Researcher: The surface this binder covers on LptE, the LPS assembly lipoprotein of Helicobacter anatolicus, is made of strands, loops and helices. The minibinder has 66 residues and meets it with two helices.

The target sequence is: MKKFFLALTLFFMGCGYYPISHYSKKSLGDLVYVDLRINLSNTESSVELKDILNKAIVARFQRRLAEKDQADSIINLFLRTASDTSIATDTNGFTTFYRVNVEIVFNYENRFGKKGEFANAAYSDYAVSLEDPLITYSNRLEAIKEASIQCIDKFLAQMAYEGR

The starting binder is: MSKKEKKKKARERMRELMKEFRKELYERVRERLGGREASEEEEKKVYNEVFLELLDEFYAEYKRQQ

In silico complex, binder last:
Amino acid sequence: MKKFFLALTLFFMGCGYYPISHYSKKSLGDLVYVDLRINLSNTESSVELKDILNKAIVARFQRRLAEKDQADSIINLFLRTASDTSIATDTNGFTTFYRVNVEIVFNYENRFGKKGEFANAAYSDYAVSLEDPLITYSNRLEAIKEASIQCIDKFLAQMAYEGR
Amino acid sequence: MSKKEKKKKARERMRELMKEFRKELYERVRERLGGREASEEEEKKVYNEVFLELLDEFYAEYKRQQ
Repeated sequence: MKKFFLALTLFFMGCGYYPISHYSKKSLGDLVYVDLRINLSNTESSVELKDILNKAIVARFQRRLAEKDQADSIINLFLRTASDTSIATDTNGFTTFYRVNVEIVFNYENRFGKKGEFANAAYSDYAVSLEDPLITYSNRLEAIKEASIQCIDKFLAQMAYEGR
Repeated sequence: MSKKEKKKKARERMRELMKEFRKELYERVRERLGGREASEEEEKKVYNEVFLELLDEFYAEYKRQQ
């Protein structure tokens, strides 16, 4: 009896938890146009980096993504830094794991002319391949994608606060 | 050439690339430090910079060969 009542109480407490998507929609609207910029220093690597960042954007915005003329808000994402720190080495001193720290600057403007800027940072870890540097390259791109998703989630939480 | 033989040659080529990567990594780190006595922090910073530069260079060369 008491355990059932406690479970029912937690259910009502859950009704007080507004999901981030709900509050971010109040500040950004239903549809968003997202423009991505990155610091381009290598043409081949820049193509792959832009592709992985676009995948992170799609992963978090999904059906909310729209063309500029259909969007309720415009969001500019700028990848400011992607920097790597060795977090593990073998007995010969070669790095076996890296942590990549990603910083993304978000600039937004809604259809009412309200503007804002947030800088968010996150990290993800990746393994260094013992056999193939191209595997390490791919692992790093995936880690950047994971960290970028975290940065976008922080932005959406910030926008949820703005929508109160 | 069979599919199995192509995979074996590709794996052997990758192992050679890893040897070249590590050799170049060691050489560039030593050269960039210039024989100076460096702190652990400076050595790690130089190592990571060279590592990422080489990673980009090896990927770029791989793409040119496609």

Modeller: The structures, and every rise or fall in binding, are computed predictions that no measurement has confirmed. Each mutant is compared with the parent, meaning the best design so far, and all mutations are in the binder.

Researcher: Does D56A make the binder bind better?

Modeller: Yes, predicted binding goes up. D56, on helix 2, hydrogen bonds to target S45, whereas alanine only grazes target Y137. Binder M18, F21 and F51 gain contact with target F94, though F51 leaves target T136. The hydrogen bond may not have repaid the cost of holding a charge at the interface. This mutant becomes the parent.

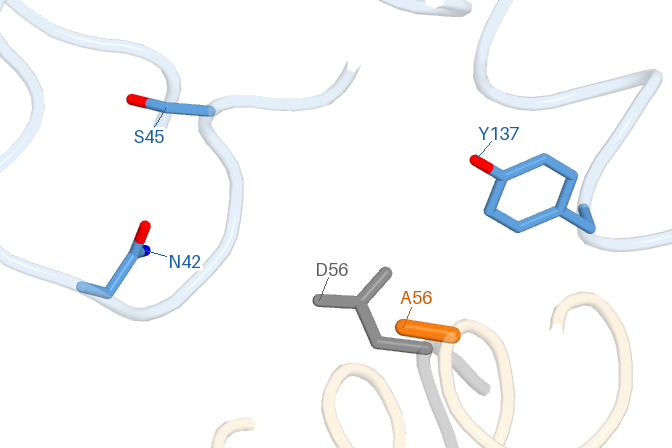
D56A near target N42, S45 and Y137, with the old side chain gray, the new one orange and target residues blue. These views use one predicted model apiece and draw its polar contacts as dashes; only those that persist from model to model count as bonds in the text.

Researcher: Are L52K and L55Y together likely to hurt the interaction?

Modeller: No, it is predicted to stay about the same, but in a different pose. On helix 2, L52 lies against target D84 and R140, and L55 against target P133 and T136. In the mutant, lysine finds no steady partner, while tyrosine meets target A88, T96 and F97 and hydrogen bonds to T96. That says little about whether either suits the original site. The parent stays.

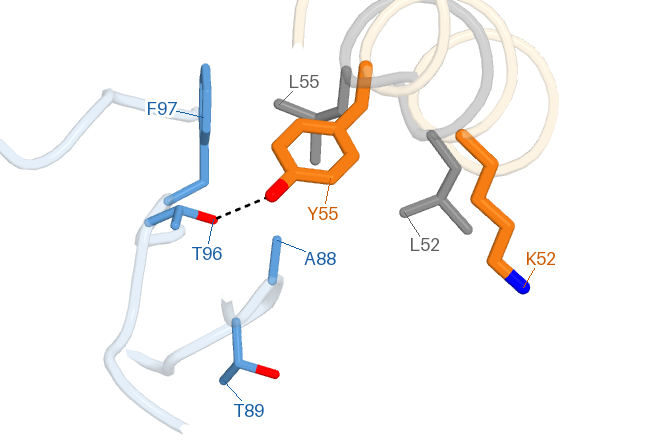
L52K and L55Y with target A88, T96 and F97, the old binder laid onto the new pose.

Researcher: Do L55K and K63R reduce affinity?

Modeller: Yes, predicted affinity falls sharply. In the parent, L55 rests on target P133 and T136, and K63, further along helix 2, forms a salt bridge with target E48. The mutant cannot be placed reliably, so there are no new contacts to read. Burying a charge in place of leucine is a plausible cause, though the mutations are not separated.

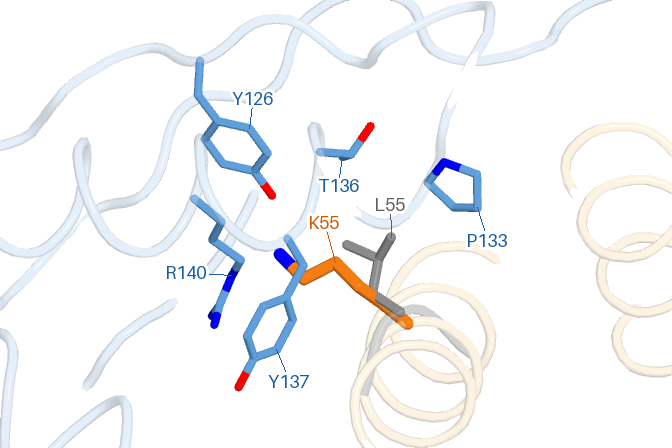
L55K laid onto the parent's pose, with target P133, T136 and Y137.

Researcher: Do F21Q and E53S improve binding?

Modeller: No, modelled binding is far worse. F21, on helix 1, sits against target F94 and P133, while glutamine only brushes P133. On helix 2, serine loses the faint touch E53 has with target T43. New contacts, including a salt bridge from binder R22 to target D90, do not compensate. I suspect the lost aromatic packing, but E53S may contribute.

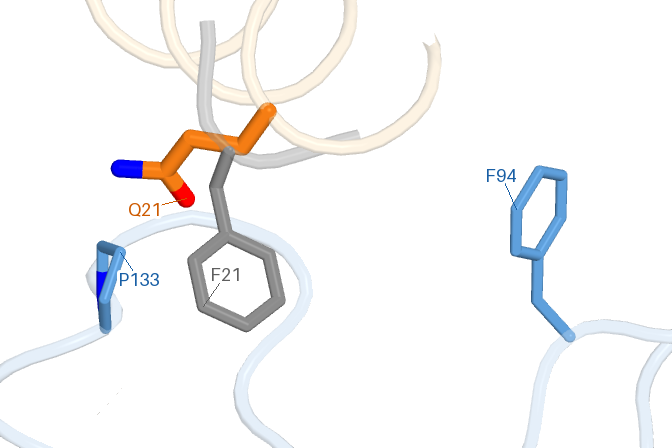
F21Q with target F94 and P133.

Researcher: Are M14R and Y26L likely to harm the interaction?

Modeller: No, they are predicted to help. Both lie on helix 1. Arginine keeps methionine's contact with target D132, and leucine settles against target F94, which tyrosine only skims. Binder F51 regains target T136, while M18, F21 and F51 leave target F94. A positive charge near aspartate and a snugger hydrophobic fit could each matter. Both mutations carry forward.

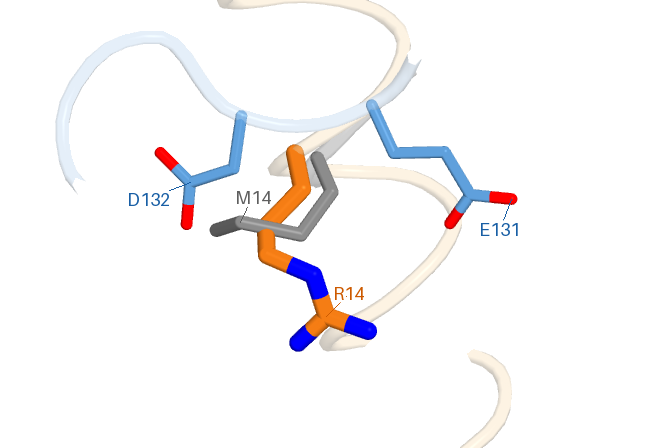
M14R with target E131 and D132.

Researcher: Do F51L and L52M lower affinity?

Modeller: Yes, the computed drop is large. In the middle of helix 2, F51 lies against target Y98, V128 and T136, and L52 against target D84 and R140. No dependable binding arrangement emerges for the mutant. Both replacements are hydrophobic, which suggests that shape matters here as well as greasiness.

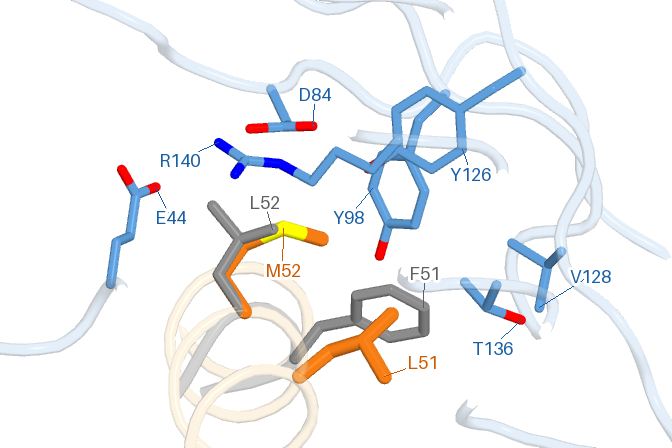
F51L and L52M with target D84, Y98, V128, T136 and R140.

Researcher: Does L17E strengthen binding?

Modeller: No, predicted binding stays about the same. L17, on helix 1, touches target P133, while glutamate sits near the like charge of target D132. That looks unfavorable, so the contacts do not explain the tolerance. The parent keeps its leucine.

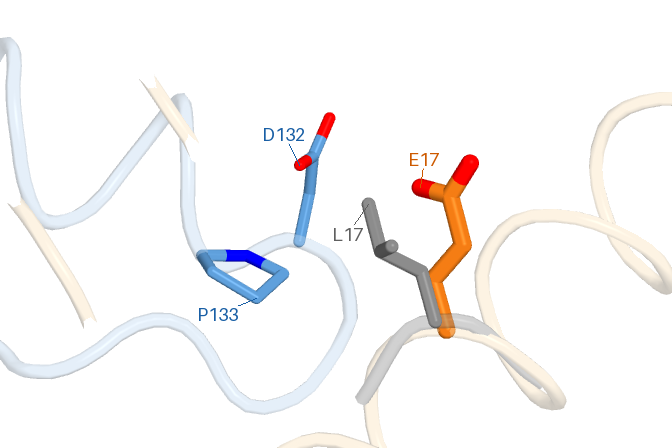
L17E with target D132 and P133.

Researcher: Would R11I and R22V hurt the interaction?

Modeller: Yes, they are expected to. On helix 1, position 11 has no steady target contact with either side chain. Valine at 22 still touches target F94 but cannot make arginine's salt bridge to target D90. That loss may be the cause, although other contacts shift too, with binder L25 leaving target F94 and binder L55 leaving target Y137.

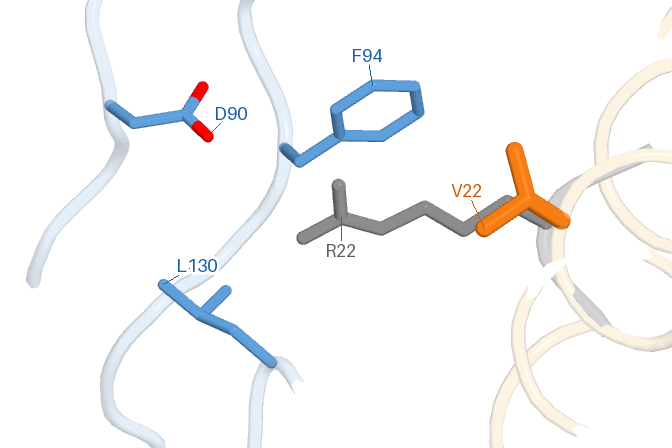
R22V with target D90, F94 and L130.

Researcher: Do M18I and F58A reduce affinity?

Modeller: Yes, modelled affinity is much lower. M18, on helix 1, lies against target L130 and E131. Isoleucine meets E131 and D132 instead, and binder R14 loses target D132. On helix 2, F58 covers target P133, while alanine scarcely reaches target L134. Either mutation could loosen the hold on this stretch of the target.

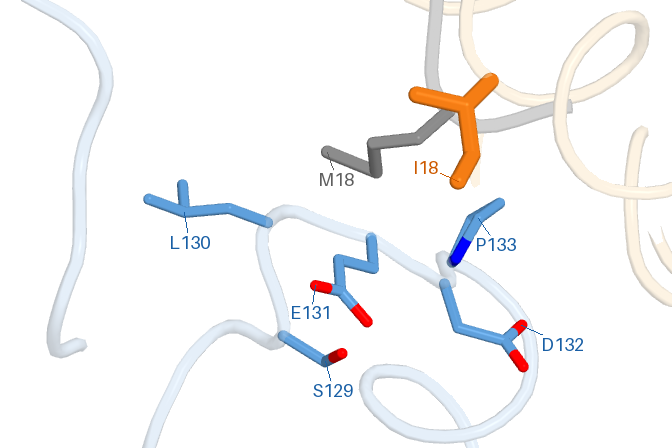
M18I with target L130, E131 and D132.

Researcher: Does Y47W make it bind better?

Modeller: No, it is predicted to bind far worse. Y47, on helix 2, rests on target T95 and hydrogen bonds to its backbone. Tryptophan trades this for contact with target F94, which binder R22, L25 and L26 all lose. The larger ring appears to sacrifice the hydrogen bond and disturb neighboring packing.

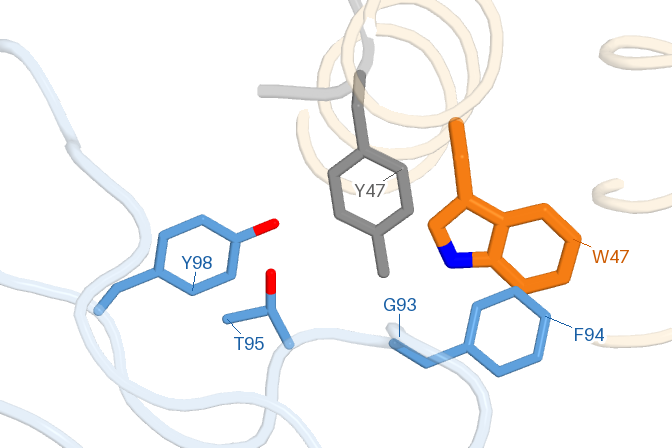
Y47W with target G93, F94, T95 and Y98.

Researcher: Are R14K and A56G likely to weaken the interaction?

Modeller: No, the prediction is essentially unchanged. Lysine keeps arginine's contact with target D132 and forms a salt bridge to it. Alanine at 56 lightly touches target T43 and Y137, and glycine just reaches target E44. Glycine's helix-loosening tendency might offset the bridge, or both changes may matter little. Neither is kept.

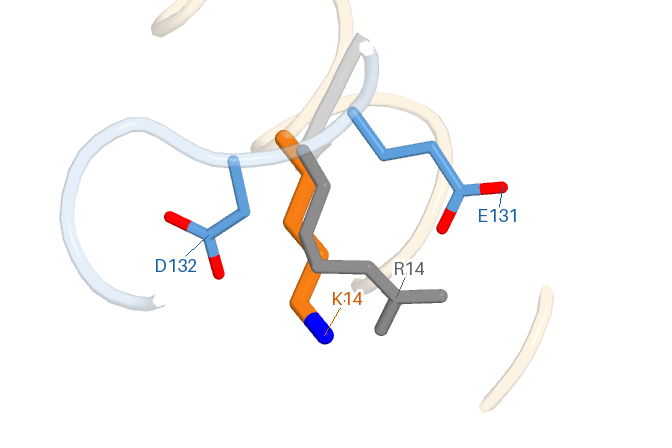
R14K with target E131 and D132.

Researcher: Do N48H and K63R cost affinity?

Modeller: Yes, computed affinity falls. N48, on helix 2, hydrogen bonds to target Y98 and the backbone of target D84, and histidine keeps only the Y98 bond. Arginine at 63 preserves the salt bridge to target E48. Binder Y47 also loses its bond to target T95, and binder L25 and L26 leave target F94, so the harm may be spread across several contacts.

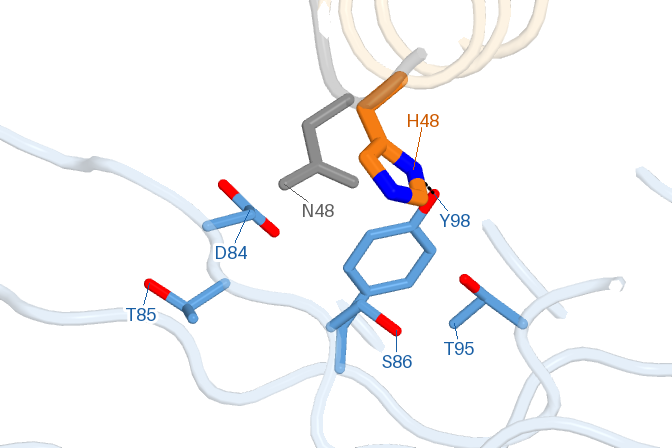
N48H with target D84, T95 and Y98.

Researcher: On the current parent, do L55K and K63R improve binding?

Modeller: No, predicted binding is again far worse, with no trustworthy placement. Here L55 nestles against target P133, T136 and Y137, and K63 pairs with target E48. Since arginine can keep that pairing, lysine on the largely nonpolar patch is the likelier problem.

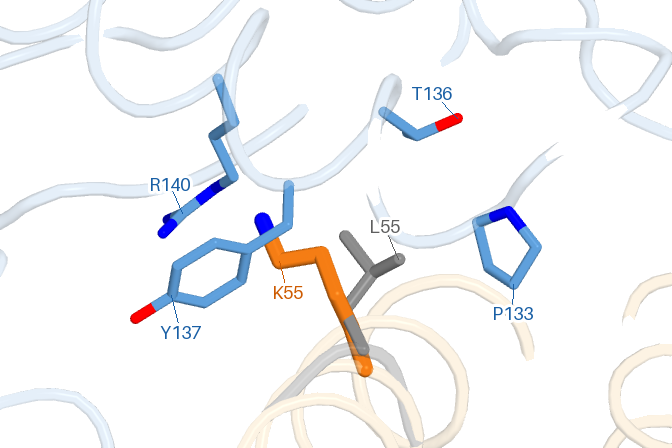
L55K laid onto the parent's pose, with target P133, T136, Y137 and R140.

Researcher: Would L26M and K63R hurt the interaction?

Modeller: No, it is expected to stay about the same. Methionine touches target F94 as leucine does, and arginine retains the bridge to target E48, although binder Y59 loses its hydrogen bond to E48. This suggests that K63R is tolerable and that its partners account for the earlier losses. The parent is unchanged.

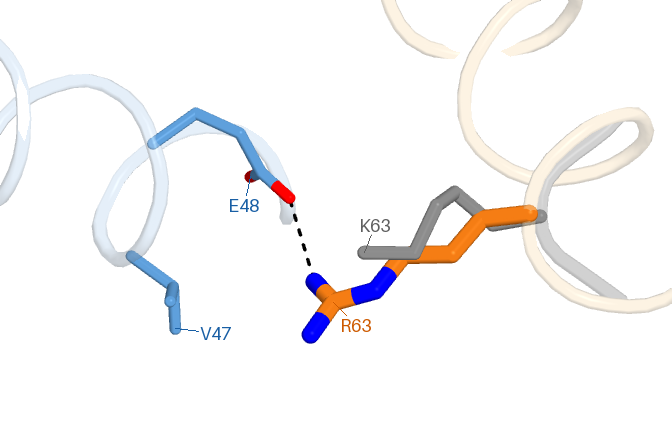
K63R with target V47 and E48.

Researcher: Do M18I and F51H reduce affinity?

Modeller: Yes, predicted affinity drops steeply. Isoleucine replaces methionine's packing against target L130 and E131 with glancing contacts. Histidine stays against target Y98 and V128 and hydrogen bonds to Y98, but loses target T136. Binder R14, L17 and L52 also lose contacts. A shorter, branched residue and a smaller, more polar ring may both fill the interface less well.

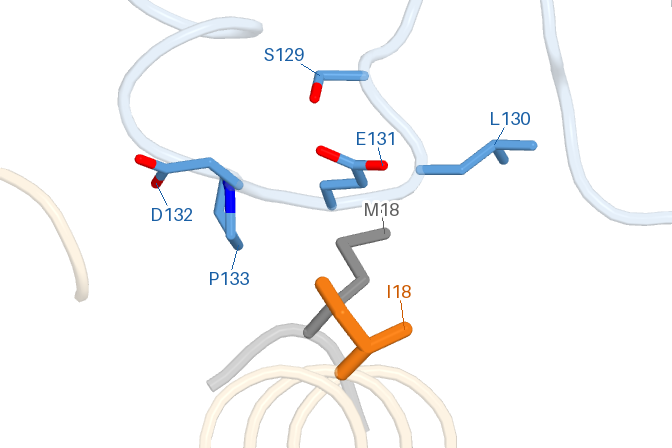
M18I with target L130, E131, D132 and P133.

Researcher: Do L17K and L52F make it bind better?

Modeller: Yes, modelled binding goes up. Lysine gives up leucine's contact with target P133. Phenylalanine keeps target D84 and R140 and also reaches target Y98 and Y126. The added aromatic packing is the likely reason, though L52F is not seen alone. This mutant becomes the parent.

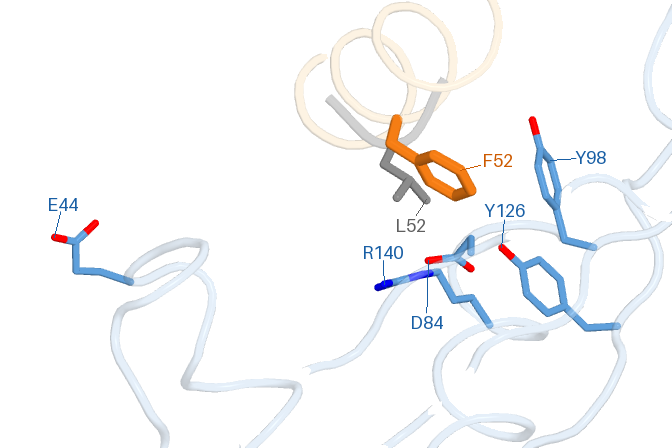
L52F with target D84, Y98, Y126 and R140.

Researcher: Is Y47L likely to hurt the interaction?

Modeller: Yes, the predicted interaction is weaker. Tyrosine lies against target F94 and T95 and bonds to the T95 backbone, while leucine merely grazes target G93. It seems too short for this loop, and its side chain cannot form a hydrogen bond.

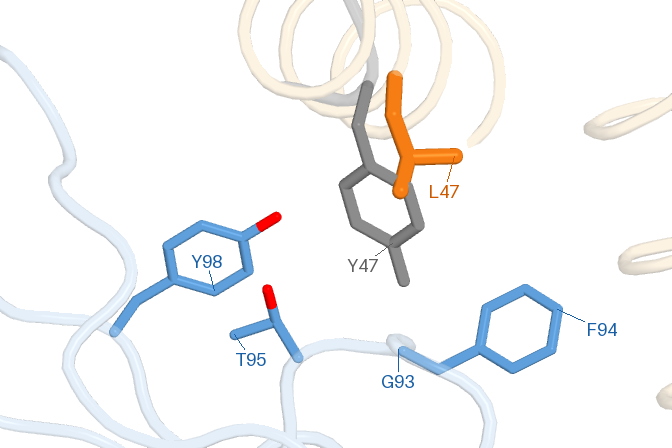
Y47L with target G93, F94 and T95.

Researcher: Do L26F and Y47F lower affinity?

Modeller: Yes, computed affinity is far lower. Both positions still touch target F94, but phenylalanine at 47 loses the packing and backbone hydrogen bond with target T95. That fits a need for tyrosine's hydroxyl, although extra bulk at 26 may share the blame.

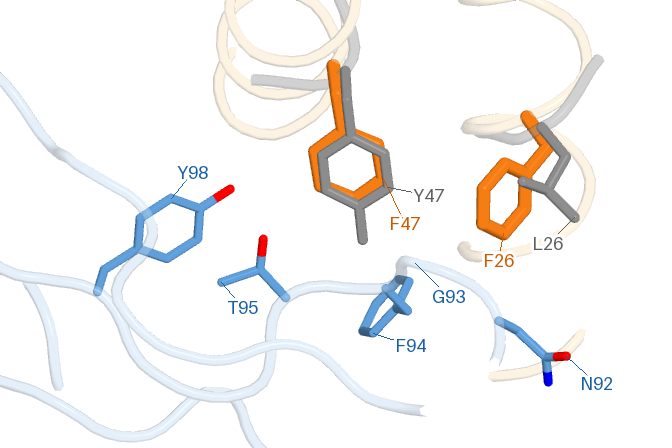
L26F and Y47F with target G93, F94 and T95.

Researcher: Which design is best overall?

Modeller: The one carrying M14R, L17K, Y26L, L52F and D56A. It is predicted to bind far better than the start, with a confidently modelled interface.

Its sequence is: MSKKEKKKKARERRREKMKEFRKELLERVRERLGGREASEEEEKKVYNEVFFELLAEFYAEYKRQQ

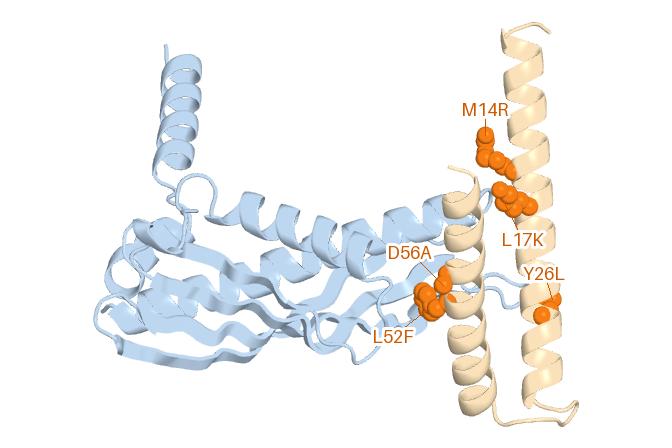
The whole final complex, with the target pale blue, the binder pale orange and side chains that differ from the start as orange spheres.

Researcher: So what does this target want from a binder?

Modeller: The predictions favor a hydrophobic center on helix 2, with F51 against target Y98, V128 and T136, F52 reaching target Y98 and Y126, and L55 against target P133, T136 and Y137. Binder M18, F21 and F58 cover the region around target P133, while L25 and L26 meet target F94.

Among polar contacts, the clearest preference is tyrosine at 47, bonded to the backbone of target T95. The predictions also favor asparagine at 48 beside target Y98, and positive side chains at 14, 22 and 63, near target D132, D90 and E48 respectively. Alanine is preferred to aspartate at 56, and position 17 tolerates charge.

They argue against replacing Y47, putting lysine at 55, using isoleucine at 18, or exchanging the phenylalanines at 21, 51 and 58 for smaller or more polar residues. Outside positions 17, 47 and 56, these preferences are inferred from contacts and paired mutations, so each position's own share is uncertain.